Interviewer: How does a binder cover an oily patch on a set of helices while also satisfying the charged and polar groups around it? That is the problem posed by this site on an Hpt domain-containing protein from Candidatus Aminicenantes bacterium.

The target sequence is: MTQGKKSLEPEVIDLPSVLERIGGDETFLQELLKIYLEEFQSKVSELEKAVANQNFSAIQELGHSLKGSSANLSLLELQRVAYSIEMAGREANLGQSQENLKKIKEAFDRLRTYLADCNWWKSSE

The starting nanobody is: QVQLQESGGGLVQAGGSLRLSCAASGSTISDDPAGWYRQAPGKQREFVAISIFGFTYYAGSVKGRFTISRDNAKNTVYLQMNSLEPEDTAVYYCNVFIDGVDYWGQGTQVTVSA

A model of the two together, with the target as the first chain:
């Protein structure tokens, strides 16, 4: 059941850290996460266009923005991949930009899967 | 290196007001979570207020009396404390959370006398 926690890092979200930051309120956390999910969809759409147009300044800026938003909610994998996007943009590395765009979408899917299994999370279907 | 300098603490009578300031240096903090926490003698540090994603959120014990705000031109976060009560006596700490790292000020003493 929860036996694998020791062998698995809390890569998706560090719940203790983010809850401590906001006073332990899971309802407020849910509100913040819903805002993040909407922002992510918008930023990934912009990132797709930036990569297609080889707009490395935009790639760097979008990576930086996603890194900050992810860090604010202790979304560790998303933060790490967003940092790699920022660096790929800073270095004008198209190959790494394309690879990390794929990776950040995969990390987002893992977040959505994680949240679907949380008893405090209510999807706004 | 990010550094936070708190000020504005002191001794005040119950019912009075204080404004705490937290000036940041070494990084611009306009978009980062910033908050206030307090620690009374013999107790654990507790949440007071946070500004995050453009929202403000407060501990129930201070809601309606305390207001967190920012002045981005001064790179500073404030806590306006009104209708102070003796139970608000504590060391108040500013926190800013930048890219996964918590930065804390040194703390400023607030003492509310009956």
């Amino acid at each position: 059941m929860t036996q694998g926690k020791k062998s698995l890092e809390p890569e998706v979200i560090d719940l203790p850290s983010v809850l401590e930051r906001i006073g332990g309120d899971e309802t407020f956390l849910q509100e913040l996460l819903k805002i993040y999910l909407e922002e992510f969809q918008s930023k990934v759409s912009e990132l797709e266009k930036a990569v297609a147009n080889q707009n490395f300044s935009a790639i760097q800026e979008l990576g930086h923005s996603l890194k900050g938003s992810s860090a604010n909610l202790s979304l560790l994998e998303l933060q790490r991949v967003a940092y790699s996007i920022e660096m790929a943009g800073r270095e004008a590395n198209l190959g790494q930009s394309q690879e990390n765009l794929k990776k950040i979408k995969e990390a987002f899917d893992r977040l959505r899967t994680y949240l679907a299994d949380c008893n405090w999370w209510k999807s706004s279907e | 290196q990010v550094q936070l300098q708190e000020s504005g603490g002191g001794l005040v009578q119950a019912g009075g007001s204080l404004r705490l300031s937290c000036a940041a240096s070494g990084s611009t903090i306009s978009d980062d979570p910033a908050g206030w926490y307090r620690q009374a003698p013999g107790k654990q540090r507790e949440f007071v207020a946070i500004s995050i994603f453009g929202f403000t959120y407060y501990a129930g014990s201070v809601k309606g009396r305390f207001t967190i705000s920012r002045d981005n031109a001064k790179n500073t976060v404030y806590l306006q404390m009104n209708s102070l009560e003796p139970e608000d006596t504590a060391v108040y700490y500013c926190n800013v959370f930048i890219d996964g790292v918590d930065y804390w000020g040194q703390g400023t003493q607030v003492t509310v006398s009956a």

Designer: All structures and binding effects here are model predictions, so experiments might show otherwise. Numbering is sequential along each chain, with no antibody scheme. At the start, the binder's CDR2 loop lays I52, F53 and F55 over the patch formed by target F28, L32, I35 and L73, while CDR3 reaches target R21 and N72.

Interviewer: The first candidate combines I52→S and F53→L. What is the impact on binding strength?

Designer: Predicted binding strength drops sharply. Originally, I52 rests against target F28 and L32, and F53 against target L32, S69, N72 and L73. The candidate cannot be placed reliably on the target. Lost hydrophobic surface is a plausible cause, but neither edit can be singled out.

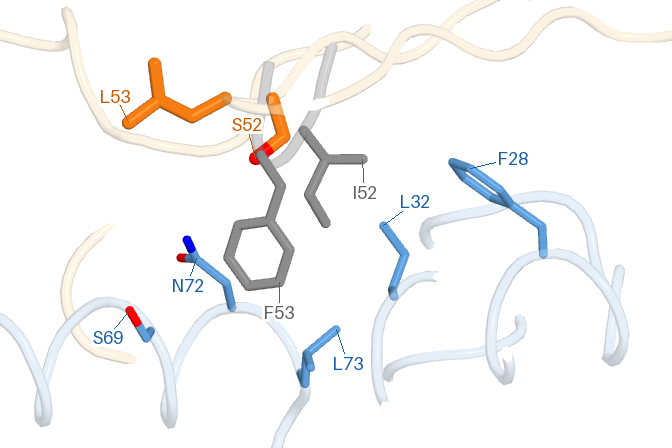
I52→S and F53→L laid onto the earlier pose near target F28, L32 and L73, with old side chains gray, new ones orange and target residues blue. Only one of the repeated predictions is pictured each time, with dashes for its possible hydrogen bonds; the text goes by what most predictions agree on, which may be fewer bonds.

Interviewer: If the starting design acquires I52→H, which way would binding move?

Designer: Downward, most likely. Histidine keeps target L32 but trades target F28 for N72 and L73, while binder F53 loses target N72. The polar ring seems a poorer partner for the oily patch.

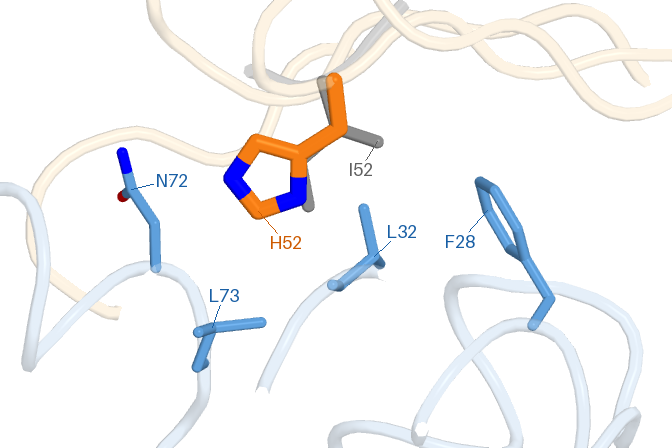
I52→H beside target F28, L32, N72 and L73.

Interviewer: Is the F97→M candidate, in CDR3, predicted to bind more strongly?

Designer: Yes, it appears to. Methionine touches target R21 and N72 just as phenylalanine does, and binder D102 gains a salt bridge to that arginine. Removing the rigid ring may give the charges room to pair. This becomes the best design so far.

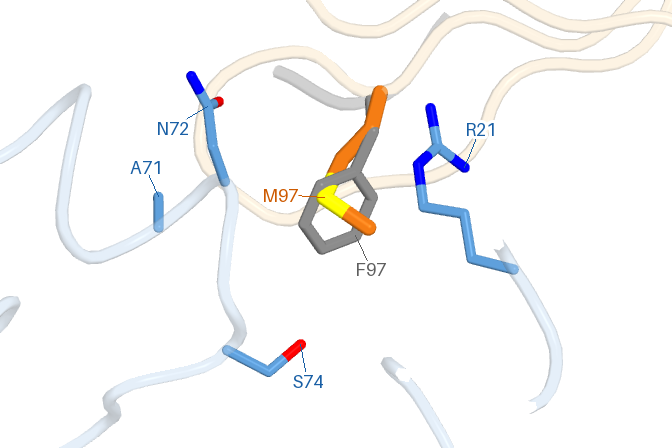
F97→M beside target R21, A71, N72 and S74.

Interviewer: Would you expect adding I52→T to help it engage the target?

Designer: No, it should hinder engagement badly. Threonine is branched like isoleucine, but shorter and polar. It loses target F28 and only grazes target L32 and N72. A new salt bridge from binder D99 to target K67 apparently cannot compensate.

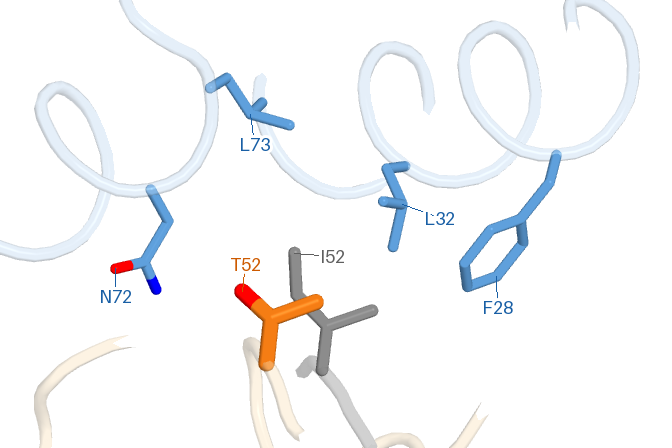
I52→T beside target F28, L32, N72 and L73.

Interviewer: Does F55→L, in CDR2, bind more tightly than the best design so far?

Designer: Yes, modelled binding is tighter. By this stage F55 leans only on target I35, whereas leucine reaches target F28 too, and binder F53 gains target I35. The smaller side chain may let the loop settle more snugly. L55 is carried forward with M97.

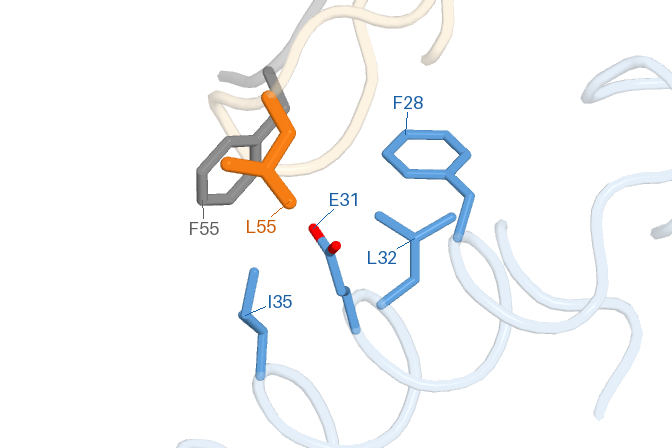
F55→L beside target F28, E31, L32 and I35.

Interviewer: What does F53→P do to binding strength?

Designer: It is predicted to fall steeply. F53 spans target L32, I35, S69, N72 and L73, and with proline no dependable bound arrangement emerges. Proline has little reach and restricts the backbone, either of which could disrupt CDR2.

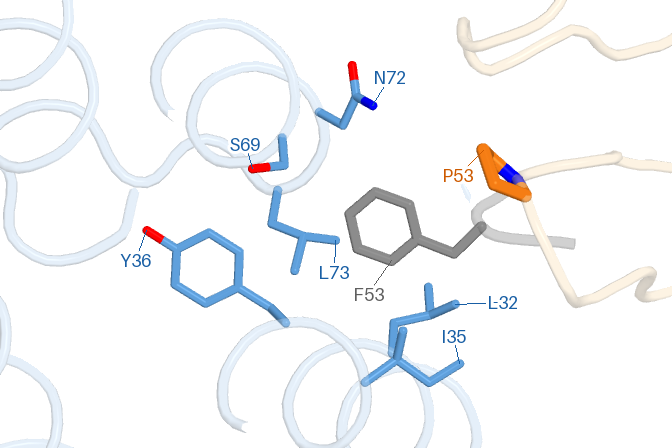
F53→P laid onto the earlier pose near target L32, I35, N72 and L73.

Interviewer: Suppose the best design so far takes on L55→Y. Where does binding go?

Designer: Most likely down. Tyrosine holds target I35 but loses target F28, and binder F53 slips off I35. That reverses leucine's gains, suggesting that aromatic rings fit less well here.

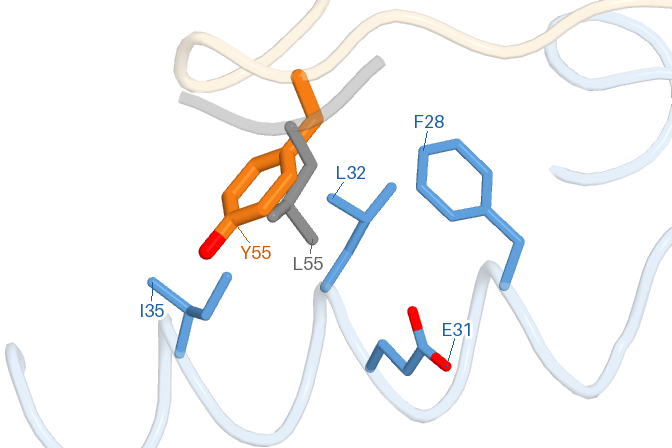
L55→Y beside target F28, E31, L32 and I35.

Interviewer: Is M97→P predicted to strengthen binding?

Designer: No, it appears comparable, so M97 stays. Proline keeps target R21 and gives up target N72, while binder D99 gains a salt bridge to target K67 and a backbone hydrogen bond to target Q79. These changes may offset one another.

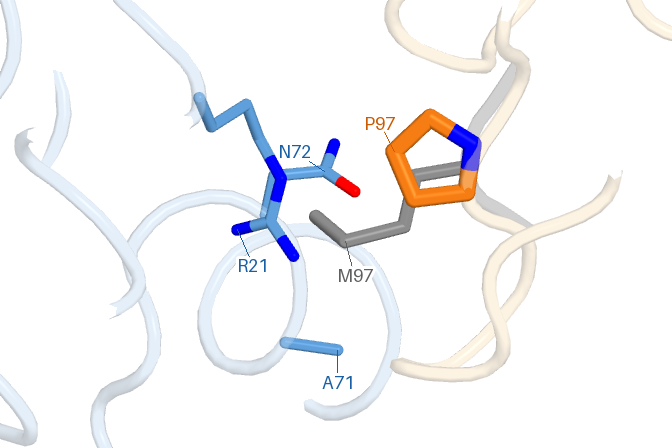
M97→P beside target R21, A71 and N72.

Interviewer: Should D99→N, also in CDR3, help engagement?

Designer: No, predicted engagement seems unaffected. In the best design so far, D99 only brushes target K67, G68, A71 and Q79, and asparagine merely skims target H64. Binder I50 also loses target I22. The charge at this loosely engaged position seems to matter little, and D99 remains.

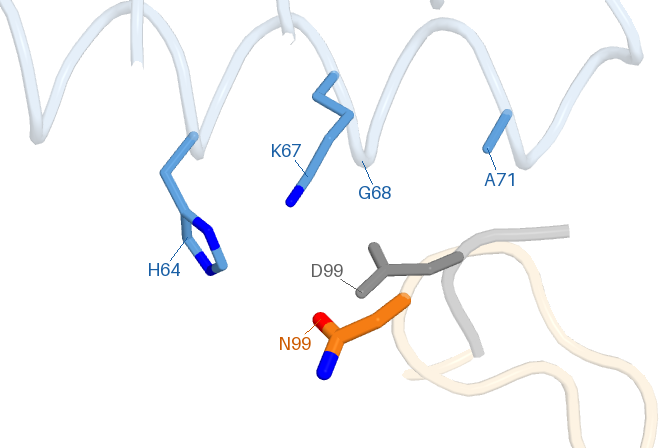
D99→N beside target H64, K67, G68 and A71.

Interviewer: Does P33→D, in CDR1, give a tighter binder than the best design so far?

Designer: No, computed binding is essentially unchanged. Proline rests on target N72. Aspartate keeps that contact, adds a hydrogen bond to it and forms a salt bridge with target R21, while binder D99 pairs with target K67. The extra bonds alone don't explain the flat result, though the cost of stripping water from charges might. P33 stays.

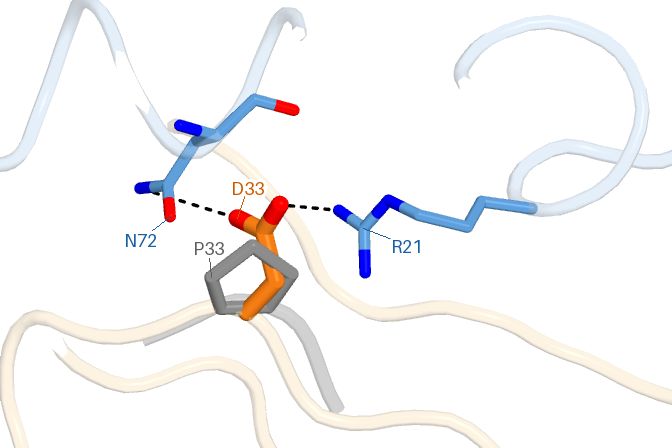
P33→D beside target R21 and N72.

Interviewer: How does N95→T affect binding strength?

Designer: Predicted strength is about the same, so the edit is left out. Neither side chain at this CDR3 position holds a lasting contact with the target. Binder Y37 simply moves its hydrogen bond from the backbone of target R21 to that of E20.

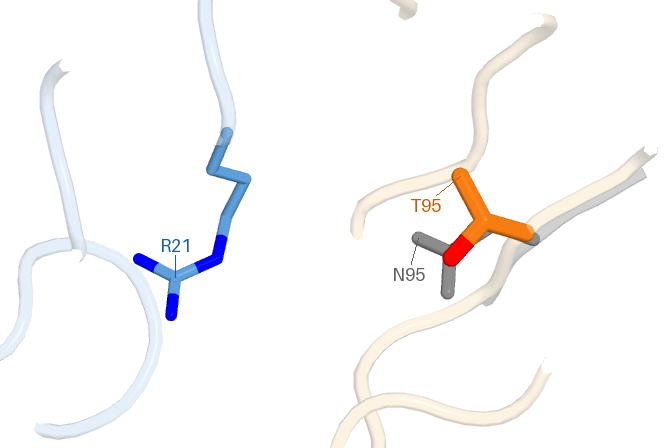
N95→T shown with target R21.

Interviewer: If the best design so far acquires both F53→M and Y57→N, which direction would binding move?

Designer: Upward, most likely. M53 keeps target L32, I35 and L73, and exchanges target S69 and N72 for Y36. N57 preserves tyrosine's hydrogen bond to target D25 and its contact with target F28, adding a hydrogen bond to the backbone of target I22. Binder L55 also gains target L32. Flexible packing and a shorter polar group could both contribute, but their shares can't be separated. Both edits are carried forward.

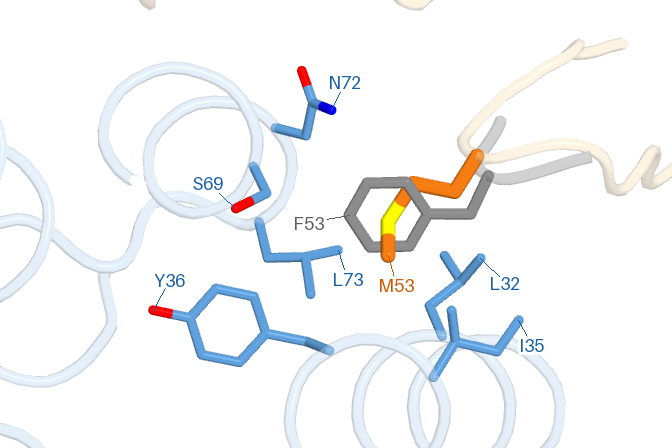
F53→M beside target L32, I35, Y36 and L73.

Interviewer: Is the candidate with I50→D and L55→I predicted to bind more strongly?

Designer: No, it appears to bind far more weakly. I50, in CDR2, lies against target R21 and I22, which aspartate hardly reaches, and binder N57 loses its hydrogen bond to target D25. I55 retains leucine's partners. That points toward a poorly accommodated charge at position 50, despite the nearby arginine, although neither edit is isolated.

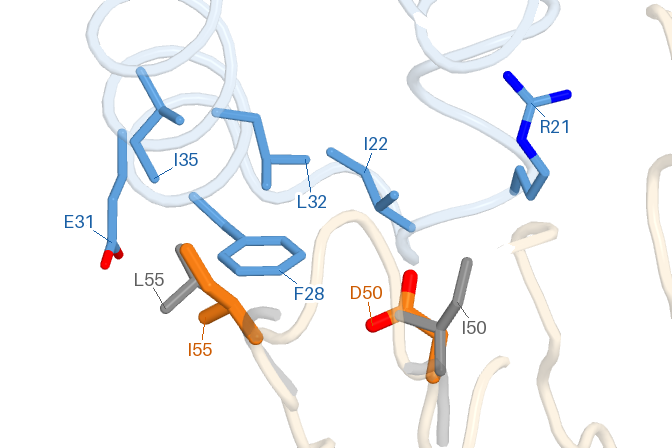
I50→D and L55→I beside target R21, I22, F28, L32 and I35.

Interviewer: Would you expect I50→L together with I52→L to help?

Designer: No, the pair should greatly hinder engagement. L50 still meets target R21 and I22, but L52 swaps target F28 for N72 while keeping target L32. Both edits preserve size and oiliness, so shape probably matters at one or both positions.

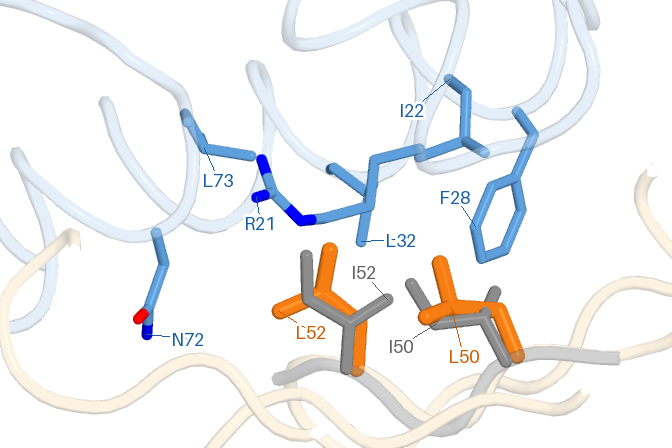
I50→L and I52→L beside target R21, I22, F28, L32 and N72.

Interviewer: Does M97→S bind more tightly than the best design so far?

Designer: No, modelled binding hardly changes, and M97 is retained. Serine loses target N72 but stays against target R21 and hydrogen-bonds to it. Around that arginine, binder P33 gains contact, I50 loses it and D102 gives up its salt bridge. Binder D99 adds a backbone hydrogen bond to target Q79. With serine and proline both matching methionine, the earlier gain may owe more to removing phenylalanine than to any particular bond.

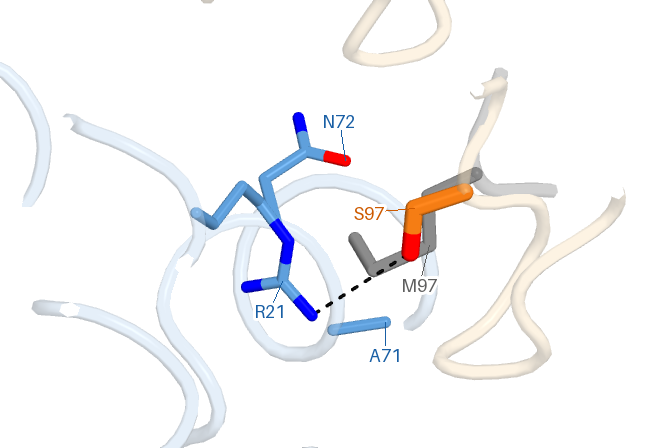
M97→S beside target R21, A71 and N72.

Interviewer: What is the impact of I52→N?

Designer: Predicted binding strength decreases. Asparagine keeps target L32 and hydrogen-bonds to target N72, but leaves target F28. Binder I50 picks up that ring and binder L55 gains target E31, while binder M53 loses target Y36. The polar bond seems a poor exchange for isoleucine's fit.

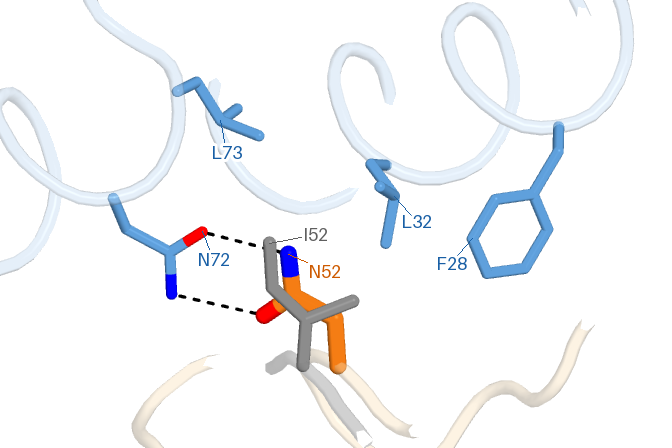
I52→N beside target F28, L32, N72 and L73.

Interviewer: Which design comes out best overall?

Designer: The one carrying F53→M, F55→L, Y57→N and F97→M. It is predicted to bind far better than the start, with a confidently modelled interface.

Its sequence is: QVQLQESGGGLVQAGGSLRLSCAASGSTISDDPAGWYRQAPGKQREFVAISIMGLTNYAGSVKGRFTISRDNAKNTVYLQMNSLEPEDTAVYYCNVMIDGVDYWGQGTQVTVSA

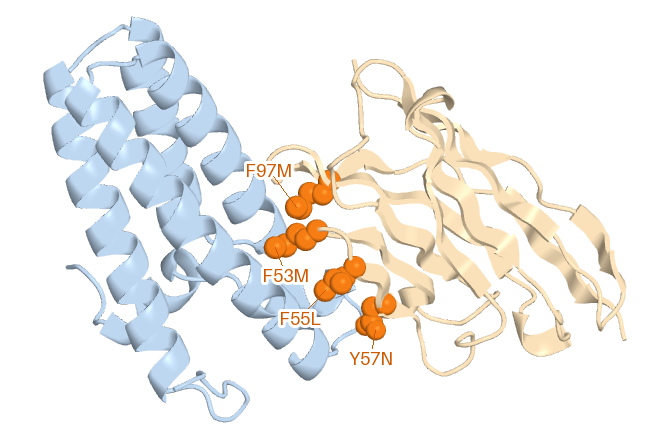
The whole final complex, with the target pale blue, the binder pale orange and side chains that differ from the start as orange spheres.

Interviewer: So what does this target want from a binder?

Designer: The predictions favor a closely fitted, nonaromatic hydrophobic core in CDR2. Binder I52 bridges target F28 and L32, and every replacement that can be placed loses F28 and fares worse. Alongside it, the favored binder residues are isoleucine at 50, leucine at 55, and flexible methionine at 53 together with hydrogen-bonding asparagine at 57.

Around that core, binder F47 covers target I22 and G23, binder Y37 bonds to the backbone of target R21, and binder R45 and D102 pair with target E20 and R21, respectively. Binder position 97 accepts several side chains smaller than phenylalanine, while the edits at 33, 95 and 99 make little difference. The predictions argue against polar groups at 52, proline at 53, aromatic rings at 55, leucines at both 50 and 52 and, less certainly, a negative charge at 50.